The target, a bacterial dinitrogenase iron-molybdenum cofactor biosynthesis protein (perhaps one domain of it): MRIAFTVFDKDKMIIDESFGRAKLFLVYDSGEKKWEEFENVQNFKAPQGAGLQAAQTIINANVDVVISKNIGPKAFNLLRSQNIKIYTTDEKDIKIVLKLFLEGKLEELKDPNQFGMG
The starting binder, a nanobody of 121 residues: QVQLQESGGGLEQPGGSLRLSCATSGVTKDLNFMGWYRQAPGKQRELVATFLFDLGPLYADFVEGRFTISRDNAKNTVYLQMNGLRPEDTAVYYCHAFRFDYRTMRPTEYWGQGTQVTVSS

This is the structural model for those sequences.
Amino acid sequence: MRIAFTVFDKDKMIIDESFGRAKLFLVYDSGEKKWEEFENVQNFKAPQGAGLQAAQTIINANVDVVISKNIGPKAFNLLRSQNIKIYTTDEKDIKIVLKLFLEGKLEELKDPNQFGMG
Amino acid sequence: QVQLQESGGGLEQPGGSLRLSCATSGVTKDLNFMGWYRQAPGKQRELVATFLFDLGPLYADFVEGRFTISRDNAKNTVYLQMNGLRPEDTAVYYCHAFRFDYRTMRPTEYWGQGTQVTVSS
């Protein structure tokens, strides 16, 4: 299972507030027991907004689960079309968030929770 | 199955130190967390420190840098070094291990029997 986190501060392992404008993604591969880093590369001249470009990065990284505080409808729908599950949290510390996810204490999003931002 | 055996509890003075040990046996492959919880009389059990094997240690805020979790993989043992002990640290300390099956999405918890730590007032 590959679990992605939106990251504001990699050194402090802090989750970003927004999916589409996250600085980068950290991906935990539970099969290999390894962490990988994926830059959230944004083409600001492209017709797709930040959320769709971020979602494509996640899809290309073969992610199964995304954990983010907020996600917009376009990104949400694209990720769900690929059977990628999305969980939300108000907690910012990625170590705490991973623990809560594995304990079954995070809420799975069934609908987007950030309008217009991706 | 995982078996957990705590040791190292006892009576100490404020400002003193204790080292708790948790020996593990059985199938320890793919444990996600291993660490320490505590329960004072009349209180709920609370996290003290846990070692997330892929991310390192996580501490409760009340630890305030006084406790250090570590492990010795050759001995299958996890330690809690407790410094600067306070009367408020008086509790039963439990070793805890956690396994998550990513295929079934099912958690499993393992608990030791507990070891008493008493800090005189």

Every structure and every binding effect described here comes from computation; nothing has been measured. Residues are numbered sequentially along each chain, so the nanobody numbers do not follow an antibody scheme.

The site on the target is built mostly from a helix near the end of the chain, which offers Ile94, Lys95, Ile96, Leu98, Lys99, Phe101, Leu102 and Glu103. Strand residues Ile3, Met13, Tyr28, Trp35, Val65, Lys85 and Tyr87 line its surroundings, with Met1, Ser30 and Gly104 in loops. It is a largely greasy surface with a few charges, chiefly lysines.

In the starting model, the binder's CDR1 places Asp30 in a salt bridge with target Lys33, and Asn32 and Phe33 against the helix. CDR2 lays Thr50, Leu52, Leu55 and Leu58 along the helix, and the backbone of Pro57 hydrogen-bonds to target Lys95. CDR3 brings Phe98, Phe100, Tyr102 and Met105 to target Leu102 and its neighbours. Framework Tyr37 hydrogen-bonds to target Lys99.

Each variant below is compared with the parent, the best design so far.

### Phe100 to Leu

Phe100 sits in CDR3. Suppose someone claims that Phe100 to Leu would impair recognition of the target. Is that true?

True: recognition is predicted to be impaired, plainly though not drastically. Phe100 rests on target Leu102, and Leu100 still does. Elsewhere, the binder's Asn32 loses its contact with Leu102 and Leu55 loses Met13. Leucine is greasy too, but it lacks the flat aromatic ring, which may be why it holds this place less well. The starting design remains the parent.

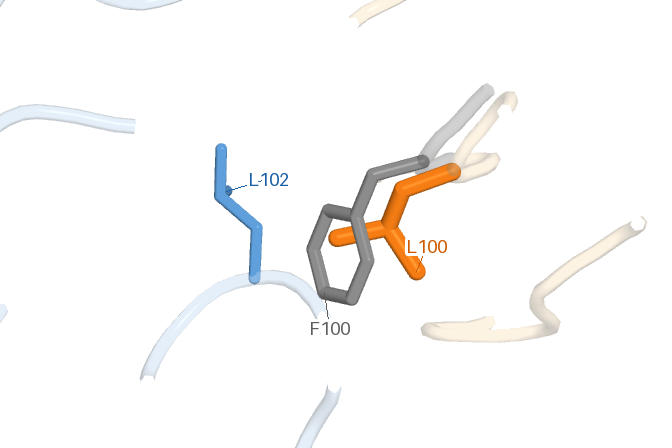
Phe100 to Leu in close-up, with the old side chain gray, the new one orange and target residue Leu102 blue. Each close-up shows one of several predicted models, with close polar atoms joined by dashes; a bond that most other predictions lack is treated as absent in the text.

### Asp30 to Leu

Asp30 is in CDR1. How should the Asp30 to Leu variant be ranked against the parent in binding the target?

Far below it, according to the prediction. In the parent, Asp30 forms a salt bridge with target Lys33. With Leu30, the modelling settles on no trustworthy placement of the binder, so there are no new contacts to read. A likely reason is that leucine, having no charge, cannot replace the attraction between aspartate and lysine. The parent is unchanged.

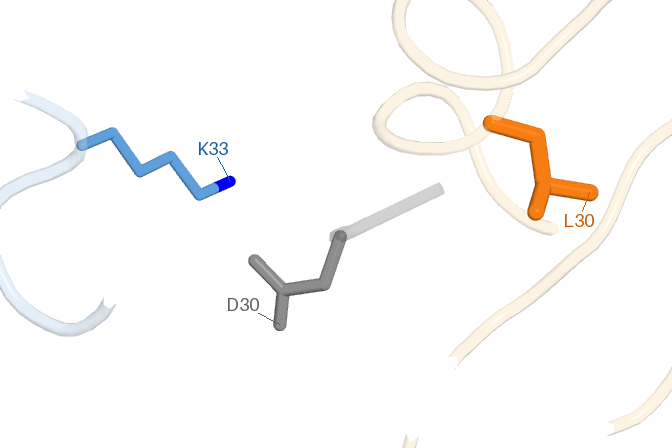
Asp30 to Leu in close-up, with the variant laid onto the parent's pose and target residue Lys33 drawn.

### Tyr102 to Thr

What would Tyr102 to Thr, in CDR3, do to complex formation with the target?

Complex formation is predicted to be strongly disfavoured. Tyr102 reaches three target residues in the parent: Met1, Ser30 and Leu102. The Thr102 variant yields no dependable pose, so its own contacts cannot be described. Threonine is much smaller and has no ring, and probably cannot span the same patch. The parent stays as it was.

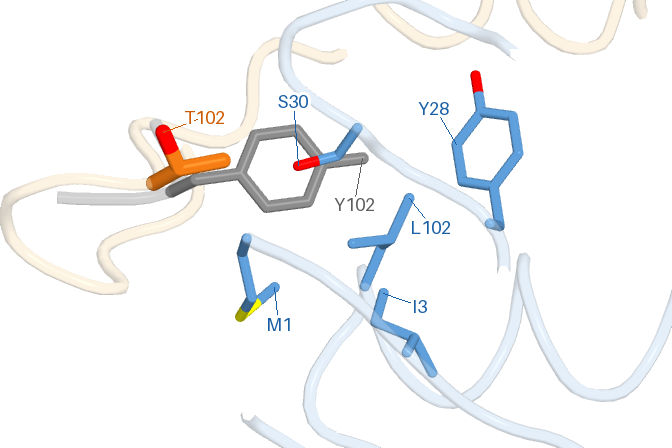
Tyr102 to Thr in close-up, with target residues Met1, Ile3, Tyr28, Ser30 and Leu102 drawn.

### Asp54 to Ala

Asp54 is in CDR2, close to target Lys33. Does Asp54 to Ala strengthen how the binder holds onto the target?

Yes, binding is predicted to strengthen, by a clear margin. Asp54 makes only marginal contact with Lys33, despite their opposite charges. Ala54 instead sits against target Tyr28, and its backbone hydrogen-bonds to Trp35. Next door, Leu55 gains Ile94 and Leu98 while giving up Met13. A small, uncharged side chain probably suits the space beside these aromatic residues better than a carboxylate does. This variant becomes the parent, so Ala54 is carried forward.

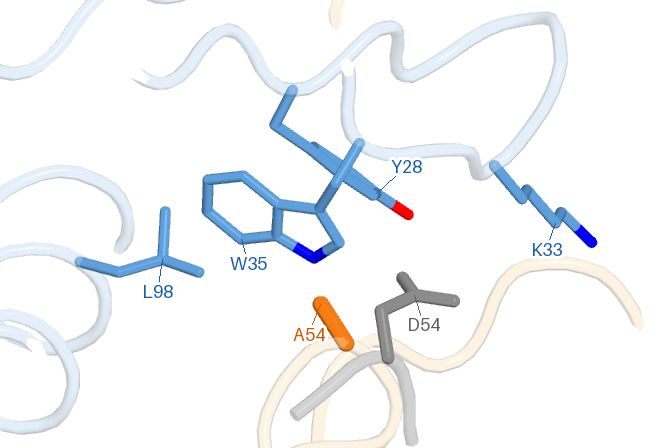
Asp54 to Ala in close-up, with target residues Tyr28, Lys33, Trp35 and Leu98 drawn.

### Leu52 to Tyr

Leu52, also in CDR2, lies against the helix. Is Leu52 to Tyr deleterious to binding of the target?

Yes, severely so in the prediction. Leu52 nestles against target Lys95 and Lys99, touching the side chains of two lysines one helical turn apart. With Tyr52 the model gives no reliable arrangement of the two proteins. Tyrosine is considerably bulkier, and there may simply be no room for it between binder and helix. The parent keeps Leu52.

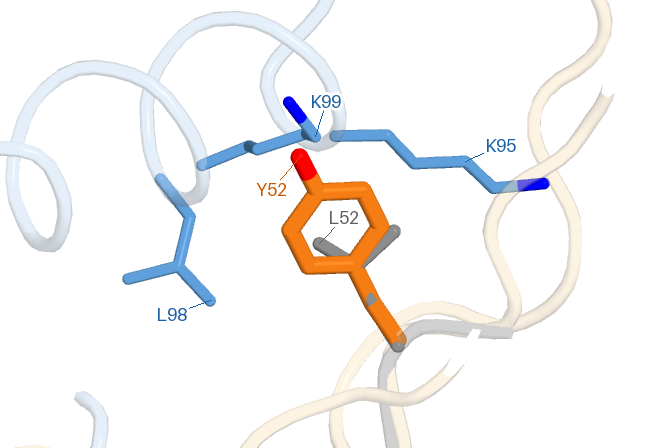
Leu52 to Tyr in close-up, with the variant laid onto the parent's pose and target residues Lys95, Leu98 and Lys99 drawn.

### Phe98 to Asn

Phe98 is in CDR3. Consider the claim that Phe98 to Asn would impair recognition of the target. Does it hold?

It does not; recognition is predicted to improve clearly. Phe98 packs against target Leu102 and Glu103. Asn98 keeps Leu102 and adds a hydrogen bond from its side chain to that residue's backbone, a polar interaction phenylalanine cannot make.

The surroundings shift as well. Binder residues Leu47, Phe100 and Met105 gain target Lys99, Phe101 and Tyr87 respectively, while Asp30 loses its salt bridge with Lys33 and Tyr102 loses Leu102. The new hydrogen bond may help, but the contacts cannot say how much of the gain is due to it. Asn98 joins Ala54 in the new parent.

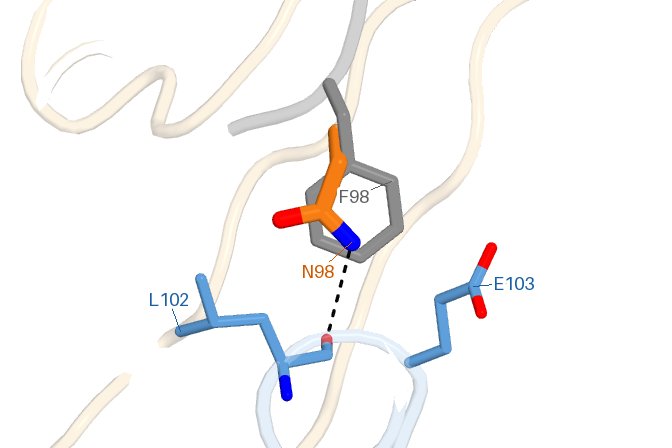
Phe98 to Asn in close-up, with target residues Leu102 and Glu103 drawn.

### Thr50 to Gln

Thr50 is in CDR2. Where does the Thr50 to Gln variant rank against the parent in binding the target?

Far below it, by prediction. Thr50 is a compact residue resting on target Lys99. Once Gln50 takes its place, no convincing pose emerges. Both side chains are polar and uncharged, so the extra length of glutamine is the likelier problem. Thr50 stays.

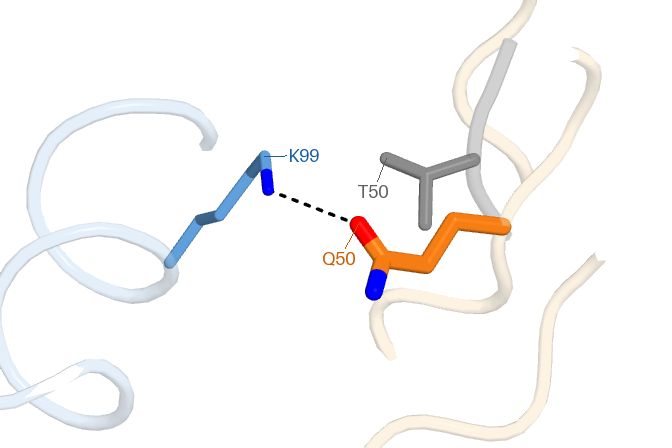
Thr50 to Gln in close-up, with target residue Lys99 drawn.

### Pro107 to Tyr

Pro107 lies towards the end of CDR3. What should be expected of complex formation with the target after Pro107 to Tyr?

It is predicted to be heavily disfavoured. Pro107 touches target Glu103 and Gly104, where the helix gives way to a loop. The Tyr107 variant has no pose that can be relied on. The edit swaps a compact, rigid residue for a large aromatic one, and either the added bulk or the lost rigidity could be to blame. The parent is retained.

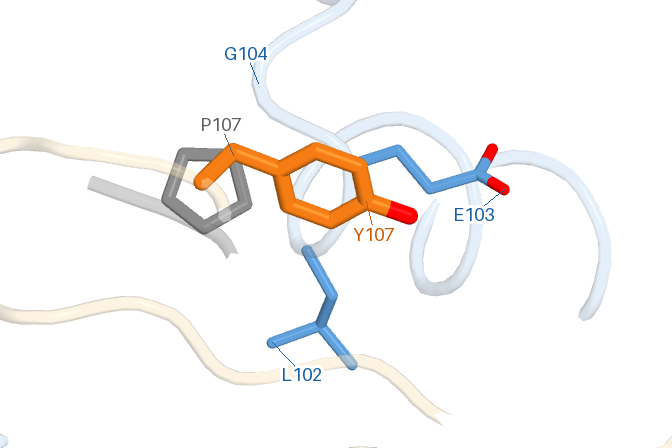
Pro107 to Tyr in close-up, with the variant laid onto the parent's pose and target residues Leu102, Glu103 and Gly104 drawn.

### Phe33 to Ala

Phe33 is in CDR1, facing the helix. Does Phe33 to Ala strengthen the binder's hold on the target?

Yes, the hold is predicted to become clearly stronger. That may surprise, because Phe33 packs on target Lys99, Leu102 and Glu103, whereas Ala33 has no lasting contact with the target at all. Asn98 also stops packing on Leu102, and the one gain is Tyr102 reaching target Ile3. The contact list does not account for the improvement; perhaps the large ring was crowding the interface. Ala33 is carried forward with Ala54 and Asn98.

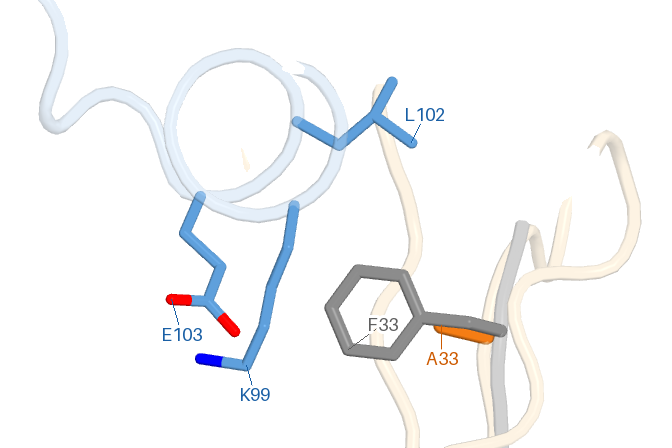
Phe33 to Ala in close-up, with target residues Lys99, Leu102 and Glu103 drawn.

### Phe100 to Ile

Back to CDR3. Is Phe100 to Ile deleterious to binding of the target?

Yes, and the predicted loss is large. In the current parent, Phe100 packs on target Phe101 and Leu102. In the variant the whole binder sits differently, and Ile100 meets target Phe38 instead. Isoleucine, like the leucine tried here earlier, is greasy but has no aromatic ring, so the ring itself seems to matter at this position. Phe100 remains.

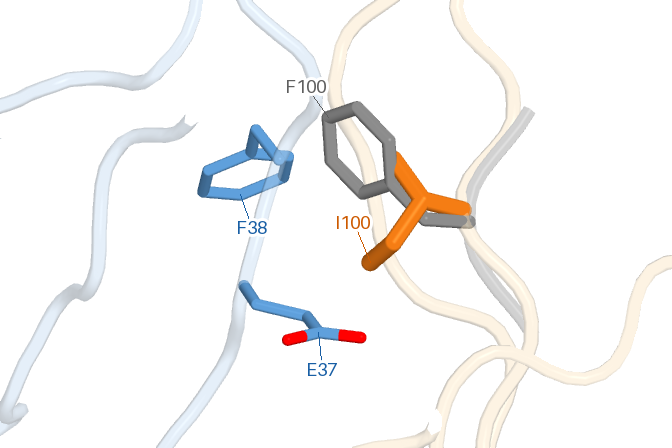
Phe100 to Ile in close-up, with the parent binder laid onto the variant's pose and target residues Glu37 and Phe38 drawn.

### Leu55 to Glu

Leu55 is in CDR2. Someone states that Leu55 to Glu would impair recognition of the target. True?

True, and the predicted impairment is large. Leu55 packs on five target residues: Met13, Trp35, Ile94, Lys95 and Leu98. Glu55 keeps Met13, Trp35 and Lys95, and even gains a hydrogen bond to Trp35, but loses Ile94 and Leu98. A negative charge is probably costly in such a greasy pocket, and neither the hydrogen bond nor the nearby lysine appears to make up for it. The parent is kept.

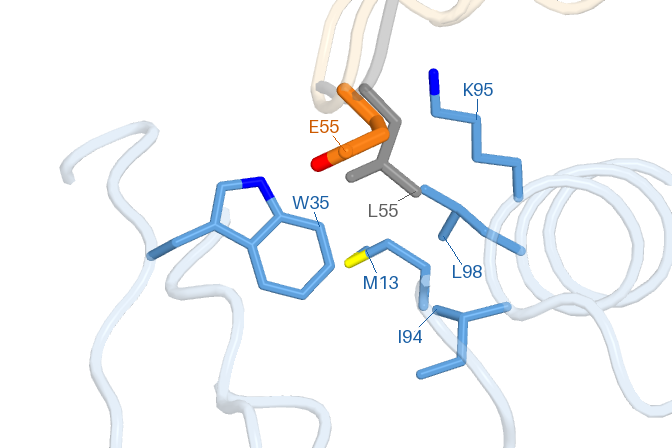
Leu55 to Glu in close-up, with target residues Met13, Trp35, Ile94, Lys95 and Leu98 drawn.

### Ala54 to Asp

This edit restores the starting residue at position 54, but now alongside Ala33 and Asn98. How does the Ala54 to Asp variant rank against the parent in binding the target?

Far below it, the prediction says. Ala54 packs on target Tyr28 and hydrogen-bonds through its backbone to Trp35. Asp54 has a hydrogen bond to Tyr28 instead. Leu55 loses Ile94, and Tyr102 loses Ile3. As in the earlier comparison at this position, the charged side chain seems a poorer fit than the small neutral one. Ala54 stays.

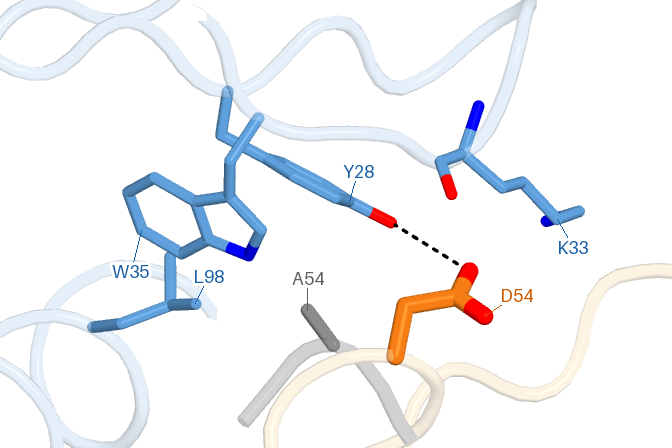
Ala54 to Asp in close-up, with target residues Tyr28, Lys33, Trp35 and Leu98 drawn.

### Pro107 to His

What does Pro107 to His do to complex formation with the target?

The prediction has complex formation strongly disfavoured. Pro107 again starts out against target Glu103 and Gly104, and with His107 no pose can be trusted. Histidine is smaller than tyrosine, and might have been expected to get along with the acidic Glu103, yet it fares no better in kind. Both replacements give up proline's rigid ring, which may be the common fault. The parent is unchanged.

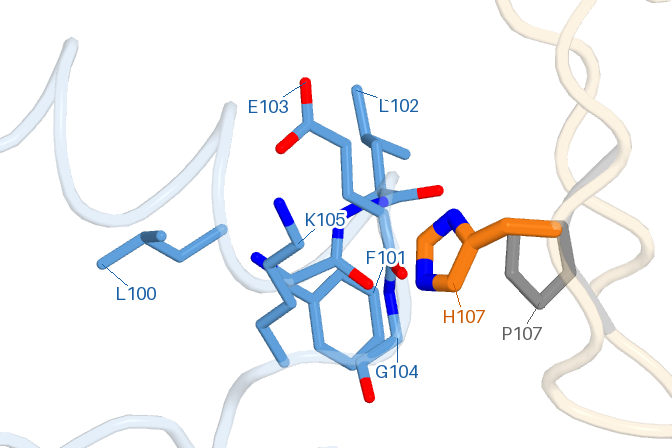
Pro107 to His in close-up, with the variant laid onto the parent's pose and target residues Leu100, Phe101, Leu102, Glu103, Gly104 and Lys105 drawn.

### His96 to Asn

His96 is at the start of CDR3. Does His96 to Asn strengthen how the binder holds onto the target?

No, binding is predicted to stay roughly where it was. His96 only grazes target Glu103, and Asn96 has no stable contact with the target. Asn98 does regain its packing on Leu102, without a visible benefit. A residue contributing so little can probably be exchanged at little cost. The parent keeps His96.

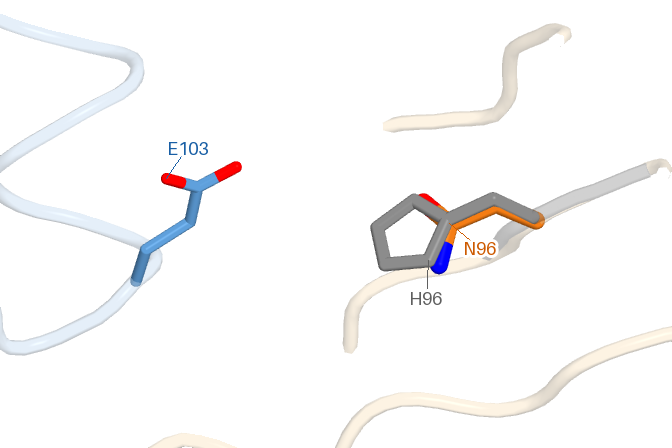
His96 to Asn in close-up, with target residue Glu103 drawn.

### Leu52 to Val

Here a slightly smaller greasy residue replaces Leu52 in CDR2. Is Leu52 to Val deleterious to binding of the target?

Yes, the predicted damage is large. Leu52 packs firmly on target Lys95 and Lys99. Val52 has only faint contact with those two and Leu98, and Pro107 loses Gly104. Valine is shorter, so it probably falls short of the helix. With the bulkier tyrosine also faring badly, leucine's size looks well matched to this spot. Leu52 remains.

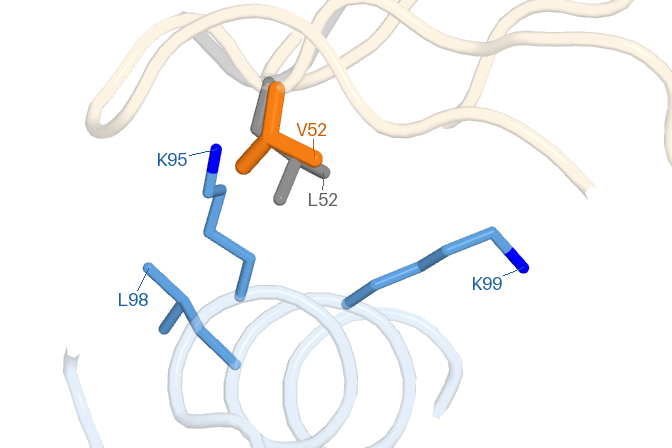
Leu52 to Val in close-up, with target residues Lys95, Leu98 and Lys99 drawn.

### Pro107 to Val

Valine is greasy and close to proline in size. Would it be true to say that Pro107 to Val impairs recognition of the target?

True; recognition is predicted to be badly impaired. Pro107's contacts with target Glu103 and Gly104 have no readable successor, because the Val107 variant gives no credible pose. Since valine adds little bulk, size alone is an unlikely explanation across the three replacements tried here; loss of proline's rigidity fits them all. Pro107 stays.

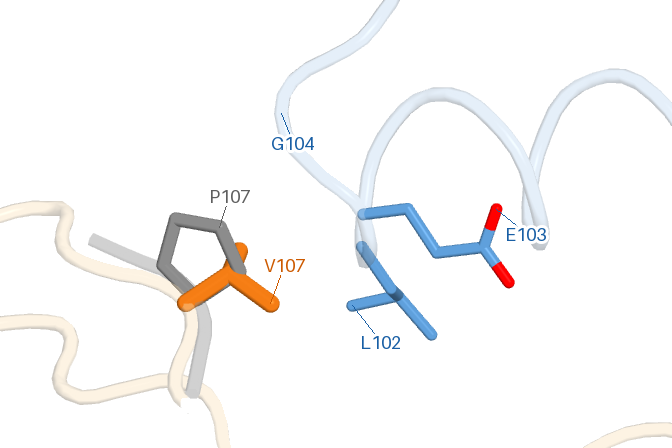
Pro107 to Val in close-up, with the variant laid onto the parent's pose and target residues Leu102, Glu103 and Gly104 drawn.

### Tyr102 to Glu

Finally for CDR3, how should the Tyr102 to Glu variant be ranked against the parent in binding the target?

Level with it, as far as the prediction can tell. Tyr102 packs on target Met1, Ile3, Ser30 and Leu102. Glu102 still packs on Met1, and its side chain hydrogen-bonds to that residue's backbone and to Ser30, while Ile3 and Leu102 are given up. Met105 gains target Lys85. New polar contacts appear to offset the lost packing, an exchange the shorter threonine may be unable to make. The parent keeps Tyr102.

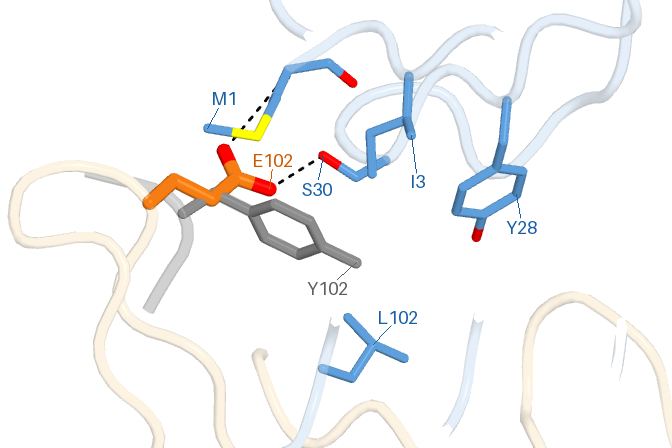
Tyr102 to Glu in close-up, with target residues Met1, Ile3, Tyr28, Ser30 and Leu102 drawn.

### The final design

The best design overall is the parent that emerged from Phe33 to Ala. It carries Ala33, Ala54 and Asn98, and is predicted to bind far better than the start.

Final binder sequence: QVQLQESGGGLEQPGGSLRLSCATSGVTKDLNAMGWYRQAPGKQRELVATFLFALGPLYADFVEGRFTISRDNAKNTVYLQMNGLRPEDTAVYYCHANRFDYRTMRPTEYWGQGTQVTVSS

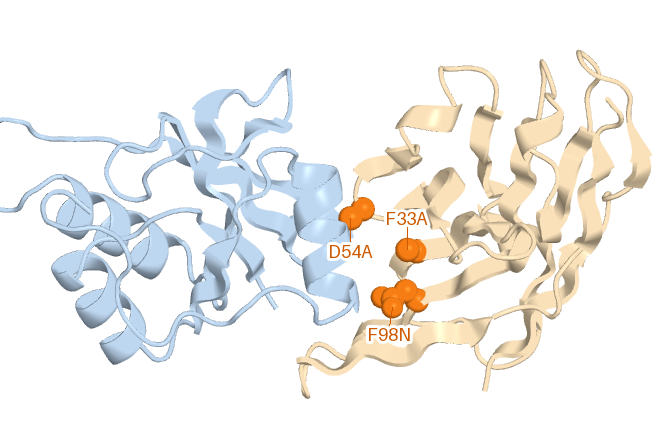
The whole final complex, with the target pale blue, the binder pale orange and the side chains that differ from the start shown as orange spheres.

### What this target wants from a binder

The predictions favor a binder that lays a close-fitting, mostly greasy surface along the target's helix from Ile94 to Gly104. In CDR2, Leu52 and Leu55 carry much of that surface. Position 52 favors leucine over both a larger and a shorter side chain, and position 55 favors a greasy residue over a charged one. Position 50 favors compact threonine over longer glutamine. Position 54 favors small, neutral alanine over aspartate, a preference seen in both directions of the swap.

In CDR3, position 100 favors an aromatic ring, since neither branched greasy substitute holds up. Position 107 favors proline over everything tried. Position 98 favors asparagine, which can hydrogen-bond to the helix backbone, over phenylalanine. Position 102 tolerates tyrosine or glutamate, both able to engage Met1 and Ser30, but not threonine, although threonine was tried only in the starting design.

In CDR1, position 33 favors alanine over phenylalanine, a reminder that more contact is not always better. Asp30 deserves caution: replacing it with leucine looks very harmful in the starting design, yet its salt bridge is absent from the final model, so its role there is unsettled. Position 96 seems free to vary, at least to asparagine.

What to avoid, then, is charge in the greasy pocket around Leu55, extra bulk where CDR2 meets the helix, and any loss of proline at 107.